# Reshaping a minibinder against a beetle fatty acid-binding protein-like target

The target, a fatty acid-binding protein-like sequence from Nicrophorus vespilloides: MVQIAGVYQHQKNENLKEFVMAIGENAEFATKADAATSSMEFVVSGDNYTVKNVYPDKTVTFSFTLGAEFDDPMPTGISFKSVATLNGNTIAVKTFLNGAQIGYRNYDFSDSGCVITMGATATTHVAKRIYSRQ

The starting minibinder, 63 residues long: MTEEERKKREEKKARLELAEEALAYLAKHPEEFTEEEKARLRAIKATSEFYLEHGFFPSWFLH

Folding the sequences together gives this model.
């Protein structure tokens, strides 16, 4: 099993602009989302995780215990309910709105870094955010 | 409200109406739907309602 704890640096995306547009956002928003870069830090203590995403203009931090529902924040201040599970080197996060699953994101860890795969229940589009291990 | 926002709002309203009709049918005929189809209808309803209430999409993926 690879070490999850550490700092990861965003390198590139795959299909993110198309994914954001498929969810319903306009092209300008999707382009900005695709251009965004961040560093991502995982702090791990047993089944407890803290994830810090540092952008040039903001930091987004959330915490969870594996298997337990947690508040998953948007930049707007609204949070969704999410649940994270660990299977091998993958943390799988499911996100809910009003009891309906609206999407997911899977963190696939390796010696080289972390690949986040994301999808939405309402579309077949899938996107990736690719981070290297710092 | 911009013209782009008005068109998007009308699109979501139409999509919500179709999802609600399908969910009403599903309630009477659950055996005719896969679990994936049920989940998609519920997600369409939830995200469309969110957009109509807030004017933006539930962008959970932007962490």
């Amino acid at each position: 099993m690879v070490q999850i704890a550490g700092v990861y640096q965003h390198q590139k995306n795959e299909n993110l602009k198309e994914f954001v547009m498929a969810i319903g956002e306009n092209a300008e928003f999707a382009t900005k989302a695709d251009a965004a870069t961040s560093s991502m830090e995982f702090v791990v203590s047993g089944d407890n995780y803290t994830v810090k995403n540092v952008y040039p203009d903001k930091t987004v931090t959330f915490s969870f215990t594996l298997g337990a529902e947690f508040d998953d924040p948007m930049p707007t201040g609204i949070s969704f309910k999410s649940v994270a599970t660990l299977n091998g080197n993958t943390i799988a996060v499911k996100t809910f709105l009003n009891g309906a699953q609206i999407g997911y994101r899977n963190y696939d860890f390796s010696d080289s870094g972390c690949v986040i795969t994301m999808g939405a229940t309402a579309t077949t589009h899938v996107a990736k955010r690719i981070y290297s291990r710092q | 409200m911009t013209e782009e926002e008005r068109k998007k709002r009308e699109e979501k309203k139409a999509r919500l109406e179709l999802a609600e009709e399908a969910l009403a049918y599903l309630a009477k005929h659950p055996e005719e739907f896969t679990e994936e189809e049920k989940a998609r209808l519920r997600a369409i309803k939830a995200t469309s309602e969110f957009y109509l209430e807030h004017g933006f999409f539930p962008s959970w993926f932007l962490h």

The site on the target comprised a helical region around Phe19, Val20 and Ile23, the adjoining Gly24–Glu25 loop, a stretch from Pro73 to Phe80, and strands carrying Leu97, Ile102, Arg105 and Met118. Much of it is hydrophobic. The starting binder laid its second helix against target Leu97, Ile102 and Thr121, and extended an aromatic-rich C-terminal tail, Phe56 to His63, into the site. Lys8, on its first helix, hydrogen-bonded to the backbone of target Gly24.

All structures and outcomes here are model predictions, and none was measured in an experiment. Each variant was made from the best design so far and compared with it.

## 1. Ala43→Asp + Pro58→Tyr

The Ala43→Asp + Pro58→Tyr variant showed greatly reduced predicted binding. In the starting binder, Ala43 on the second helix sat against target Thr121, and Pro58 in the tail against target Phe80 and Ile102. The variant could not be placed reliably, so there were no new contacts to interpret. Either a charge at a close helix contact or a large ring in place of proline could have been responsible.

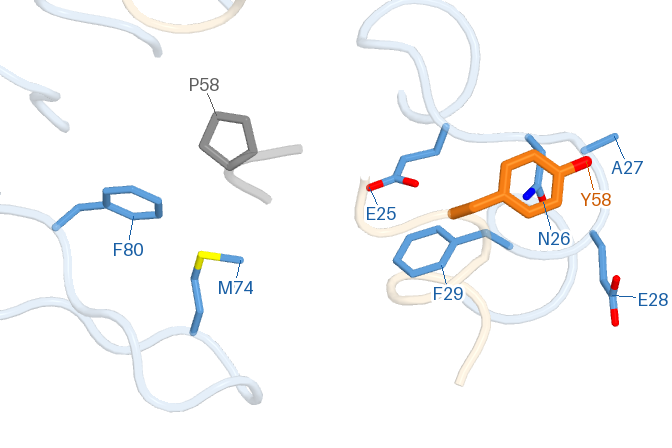
Pro58→Tyr, with the variant laid onto the earlier pose near target Glu25, Phe29, Met74 and Phe80; the old side chain is gray, the new one orange and the target's residues blue. Here and below, any dashes link polar atoms that lie close in one sampled model; some don't hold up in repeat predictions, and the text doesn't count them.

## 2. His54→Val

Benchmarked against the starting design, His54→Val ranked lower for predicted binding. His54, on the second helix, had rested against target Ile78, which valine only grazed. The shorter side chain probably lacked the reach, however well its greasy character matched isoleucine.

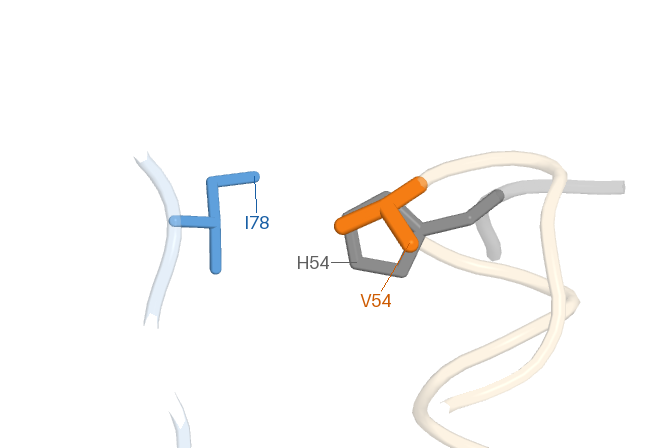
His54→Val beside target Ile78.

## 3. Arg40→Ala + Arg42→Leu + His54→Asp

With Arg40→Ala + Arg42→Leu + His54→Asp, the binder was expected to grip the target far more loosely. On the second helix, Arg40 had brushed target Thr121 and Ala122, Arg42 had brushed target Ala100, and His54 had covered target Ile78. No trustworthy pose emerged. Aspartate is a poor partner for isoleucine, but two positive charges were removed as well, so the cause remained open.

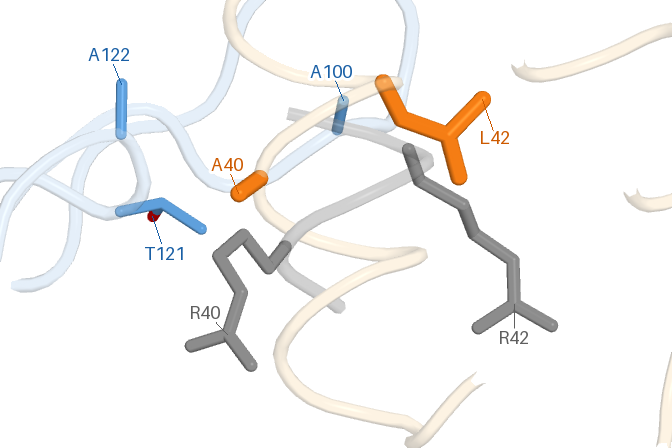
Arg40→Ala + Arg42→Leu near target Ala100, Thr121 and Ala122.

## 4. Phe56→Lys + Pro58→Ala + Trp60→Phe

The combination Phe56→Lys + Pro58→Ala + Trp60→Phe was predicted to stabilize the complex. Of the target residues Phe56 had touched (Met74, Thr76 and Ile78), lysine kept only Thr76. Ala58 retained target Phe80 but let go of Ile102. Phe60 stayed among target Phe80, Thr95, Ile102, Gly103 and Ala120, giving up the tryptophan's contact with Ile23 and gaining Met74 and Tyr104.

Farther along the tail, Leu62 traded a backbone hydrogen bond to target Tyr55 for contact with Pro75, and His63 hydrogen-bonded to target Arg105. A slimmer tail may have settled better, though no single replacement could be credited. All three were carried forward.

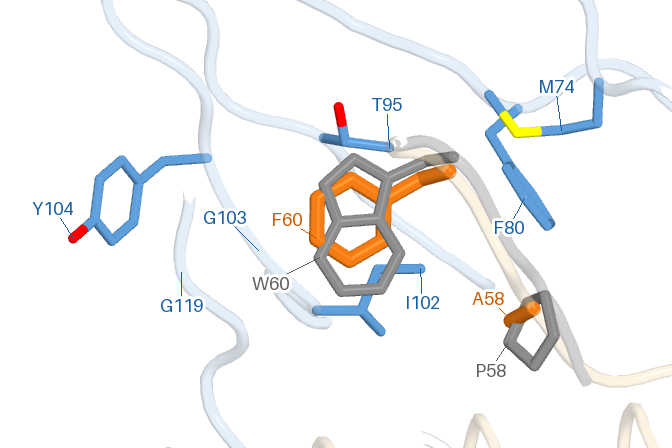
Trp60→Phe + Pro58→Ala among target Met74, Phe80, Thr95, Ile102 and Tyr104.

## 5. Ala39→Lys

The Ala39→Lys variant showed reduced binding in the prediction. Alanine, on the second helix, had just reached target Thr121, and lysine added only a glancing contact with Gln101. Binder Phe60 and Phe61 found new neighbours, but Phe50, Phe57 and Phe60 lost target Phe80, Ile23 and Thr95, respectively. The long, charged side chain apparently shifted the packing without finding a useful partner of its own.

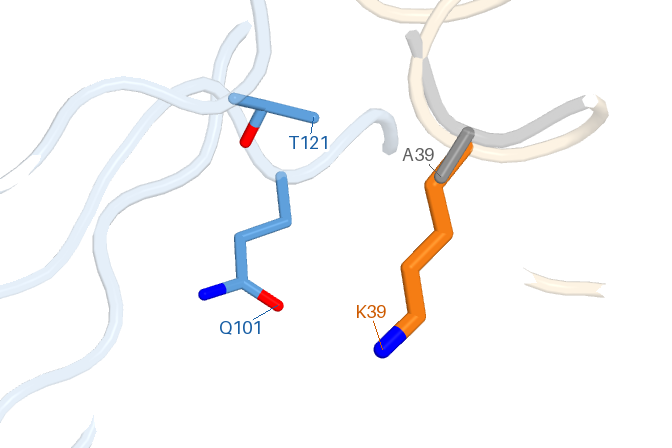
Ala39→Lys near target Gln101 and Thr121.

## 6. Glu4→His + Lys56→Glu

Set against the best design so far, Glu4→His + Lys56→Glu ranked about equally for predicted binding. On the first helix, histidine lost the hydrogen bond Glu4 had made to target Asn26. In the tail, Glu56 stayed against target Thr76 and added a hydrogen bond to it. The two effects may have cancelled, or both may have been small. Neither replacement was kept.

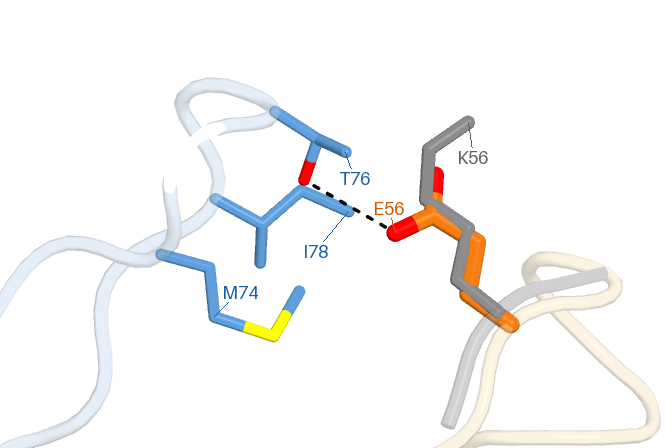
Lys56→Glu beside target Met74, Thr76 and Ile78.

## 7. Lys56→His + Phe60→Trp

Once Lys56→His + Phe60→Trp was made, the modelled grip on the target loosened. His56 touched target Met74 as well as Thr76. The restored tryptophan lost the phenylalanine's contact with Met74 but hydrogen-bonded to the backbone of target Tyr104, and the tail's backbone hydrogen bonds were rearranged. These contacts did not explain the decline. Together with variant 4, the result hinted that the smaller ring suited position 60, although neither comparison isolated it.

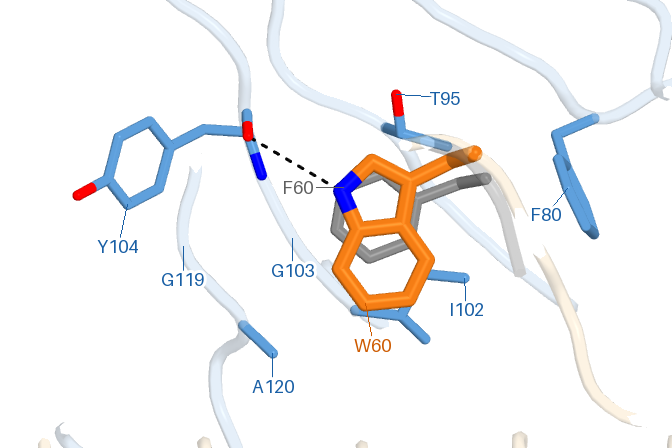
Phe60→Trp among target Phe80, Thr95, Ile102, Gly103 and Tyr104.

## 8. Thr47→Asn

Thr47→Asn was predicted to destabilize the complex severely. Threonine, on the second helix, had lain against target Ile102. The binder now moved to a different pose, with Asn47 beside target Gly24 and hydrogen-bonded to Glu25. The first helix gained polar contacts, including a salt bridge from Lys12 to target Glu25, while binder Ala43 and Ala46 left target Thr121 and Leu97. Threonine offers a methyl group to a hydrophobic neighbour and asparagine does not, which may be why the helix lost its seat.

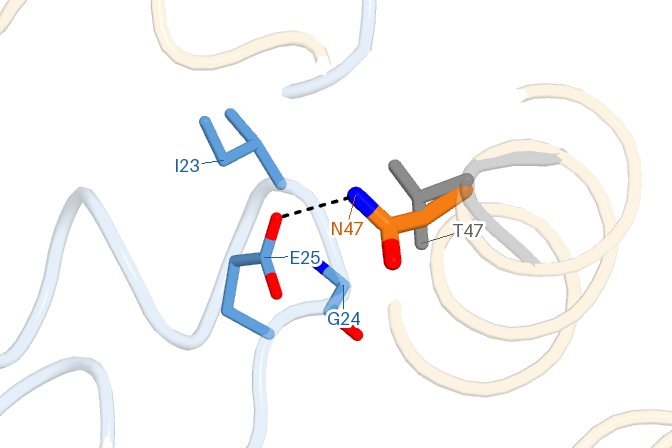
Thr47→Asn near target Ile23, Gly24 and Glu25, with the old binder laid onto the new pose.

## 9. Phe57→Val + Leu62→Ala

The Phe57→Val + Leu62→Ala variant showed improved predicted binding. Valine kept the phenylalanine's contacts with target Gly24 and Glu25 but no longer reached Ile23. Leu62 had faced target Phe29 and Pro75, whereas alanine lay against Arg105 and Met118. Between them, binder Phe61 moved from target Ile23 and Met118 to Phe29 and Ala33, and Ser59 met target Glu25. Trimming its neighbours seemed to let the ring at 61 find a better place. Both replacements were carried forward.

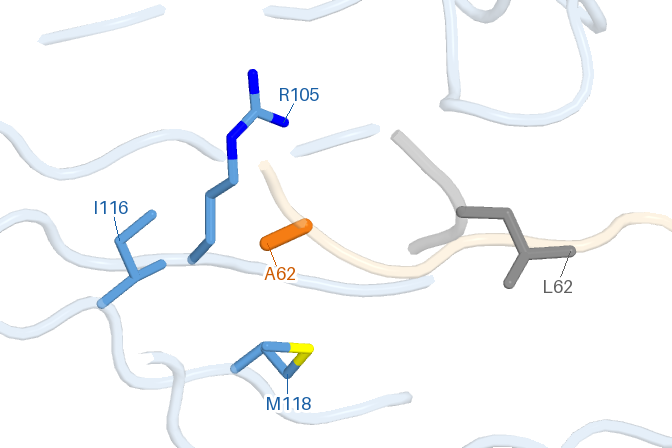
Leu62→Ala near target Arg105, Ile116 and Met118, with the old binder laid onto the new pose.

## 10. Ala46→Thr + Val57→Ile

Compared with the best design so far, Ala46→Thr + Val57→Ile ranked lower for computed binding. Thr46, on the second helix, kept the alanine's contact with target Leu97 and added hydrogen bonds to that residue's backbone and to Asn98. Ile57 touched target Gly24 and Glu25, just as valine had. However, binder Ala43 lost target Ile102. The added bulk may have nudged the helix away, and new hydrogen bonds must also repay the cost of displacing water.

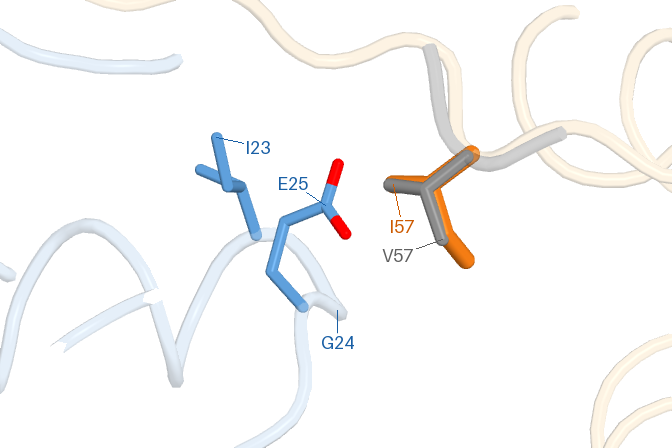
Val57→Ile beside target Ile23, Gly24 and Glu25.

## 11. Lys8→Ala + Ala43→Leu

With Lys8→Ala + Ala43→Leu in place, the binder was expected to hold the target much more loosely. Alanine could not make the lysine's hydrogen bond to the backbone of target Gly24. The pose changed, and position 43 moved from target Ile102 and Thr121 to Phe80. Binder Thr47 and Phe50 came off target Ile102 and Leu97, and, as in variant 8, a new salt bridge from Lys12 to target Glu25 did not compensate. The lost tether, crowding by leucine, or both could have displaced the binder.

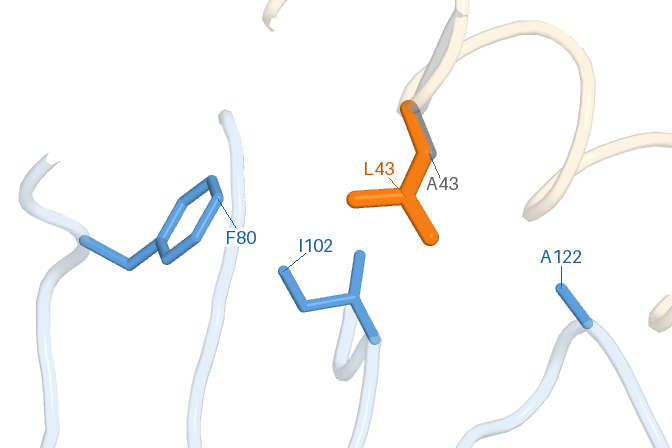
Ala43→Leu near target Phe80, Ile102 and Ala122, with the old binder laid onto the new pose.

## 12. Ala46→Tyr + Val57→Ile + Phe61→Trp

The prediction for Ala46→Tyr + Val57→Ile + Phe61→Trp was a strongly destabilized complex. Ala46 had faced target Leu97, Val57 had met target Gly24 and Glu25, and Phe61 had been enclosed by target Phe19, Val20, Phe29, Ala33, Pro75 and Thr76. The variant yielded no dependable pose. Every replacement added volume at an existing contact, so overcrowding was plausible, but it could not be traced to one position.

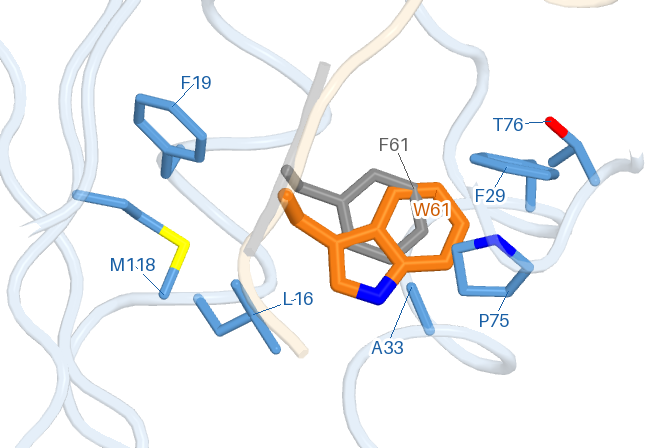
Phe61→Trp among target Phe19, Phe29, Ala33, Pro75 and Thr76.

## 13. Phe61→Tyr

The Phe61→Tyr variant showed stronger binding in the model. Tyrosine kept the ring's contacts with target Phe19, Val20, Phe29, Ala33 and Pro75, losing Thr76. At the tip of the tail, His63 came against target Tyr55 and exchanged a backbone hydrogen bond to target Tyr107 for bonds to Arg129 and Tyr131. The new hydroxyl had no evident hydrogen-bond partner, so the benefit may have come indirectly, through a better-seated C-terminus. Tyr61 was carried forward.

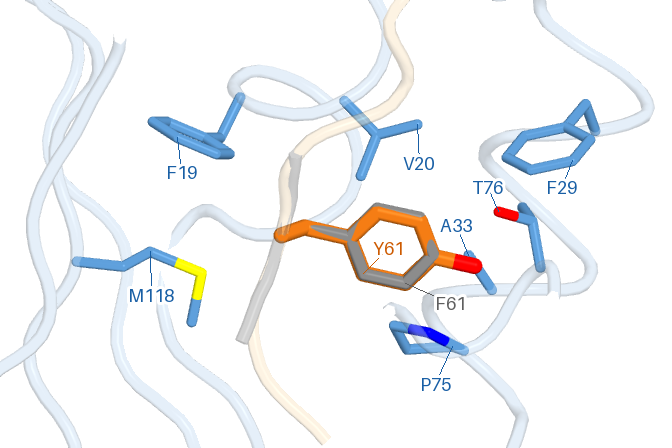
Phe61→Tyr among target Phe19, Val20, Phe29, Ala33 and Pro75.

## 14. Ala39→Asn

Benchmarked against the best design so far, Ala39→Asn ranked about level for predicted binding. Where alanine had only skimmed target Thr121, asparagine lay against Gln101 and hydrogen-bonded to its backbone. Binder Arg40 gained target Thr121, but Thr47 lost target Ile102, perhaps offsetting the gains. This edge position seemed to tolerate a short, neutral amide better than it had lysine. Alanine was retained.

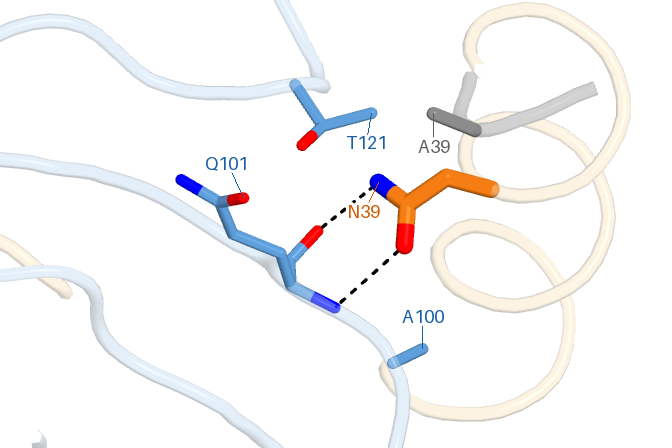
Ala39→Asn near target Ala100, Gln101 and Thr121.

## 15. Ala46→Phe + Phe50→Ile + Ala62→Gly

Once Ala46→Phe + Phe50→Ile + Ala62→Gly was introduced, the predicted grip became far looser. Ala46 and Phe50 had both lain against target Leu97. In a shifted pose, Phe46 met target Ile23, Ile102, Ala120 and Ala122, while Ile50 met Phe80. Gly62, lacking alanine's methyl, made only slight contact with target Arg105, Met118 and Arg129. Binder Lys8, Ala43 and Thr47 lost target Gly24, Thr121 and Ile102, respectively. Exchanging small and large side chains along the helix probably spoiled its fit, and glycine may also have loosened the tail.

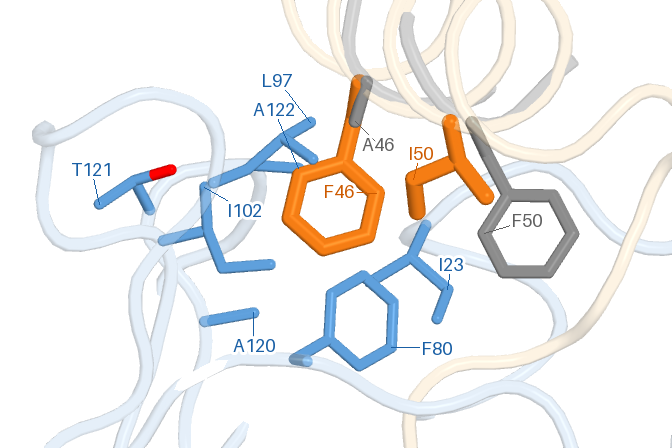
Ala46→Phe + Phe50→Ile near target Ile23, Phe80, Leu97 and Ile102, with the old binder laid onto the new pose.

## 16. Ala43→Phe + Tyr61→Phe

Ala43→Phe + Tyr61→Phe was computed to destabilize the complex sharply. Phe43 kept the alanine's contacts with target Ile102 and Thr121 and added Ala122, but binder Thr47 lost target Ile102. Phe61 held the same pocket as tyrosine and regained target Thr76. That reversal undid the gain of variant 13, yet the decline was larger than that gain, suggesting that the bulky ring at 43 also hurt.

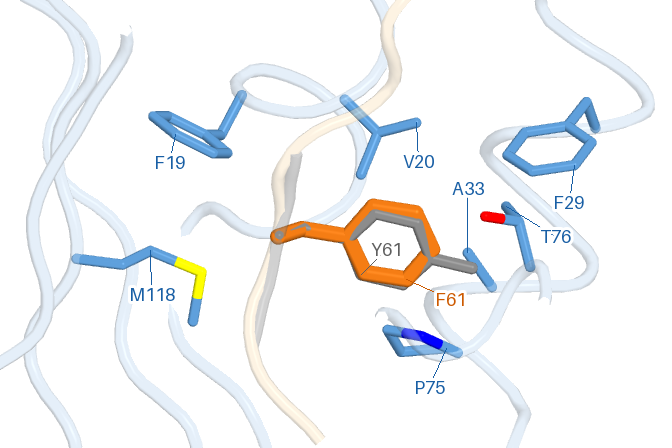
Tyr61→Phe among target Phe19, Val20, Phe29, Pro75 and Thr76.

## The best design and what the target wants

The best design overall was variant 13: MTEEERKKREEKKARLELAEEALAYLAKHPEEFTEEEKARLRAIKATSEFYLEHGKVASFYAH

It carried Phe56→Lys + Phe57→Val + Pro58→Ala + Trp60→Phe + Phe61→Tyr + Leu62→Ala, all in the tail. Its predicted binding was far better than the starting design's, and its interface was modelled with confidence.

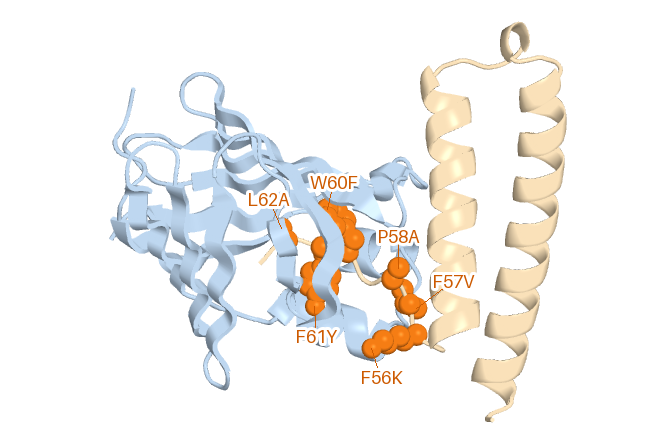
The whole final complex, with the target pale blue, the binder pale orange and the side chains that differ from the start as orange spheres.

The predictions favored a tail with two aromatic anchors among smaller residues. Phe60 lay against target Phe19, Met74, Thr95, Gly103 and Tyr104, and Tyr61 against target Phe19, Val20, Phe29, Ala33 and Pro75. Around them, Val57 met the target's Gly24–Glu25 loop, Ala58 met target Phe80, and Ala62 met target Arg105 and Met118. Ser59 hydrogen-bonded to target Glu25, and His63 to target Tyr55, Pro73, Arg129 and Tyr131. Position 56 appeared to accept either charge. Of the tail's gains, only that of Tyr61 was isolated.

On the second helix, the predictions favored the original face against target Leu97, Ile102 and Thr121: alanines at 43 and 46, threonine at 47 and phenylalanine at 50. They also preferred histidine to valine at 54. On the first helix, Lys8 retained its hydrogen bond to target Gly24.

The replacements to avoid, on these predictions, were asparagine at 47, lysine at 39 and, though tested only in combination, anything larger than alanine at 43 or 46 and tryptophan at 60 or 61. Extra hydrogen bonds and salt bridges brought no predicted gain when they came at the expense of the second helix's fit.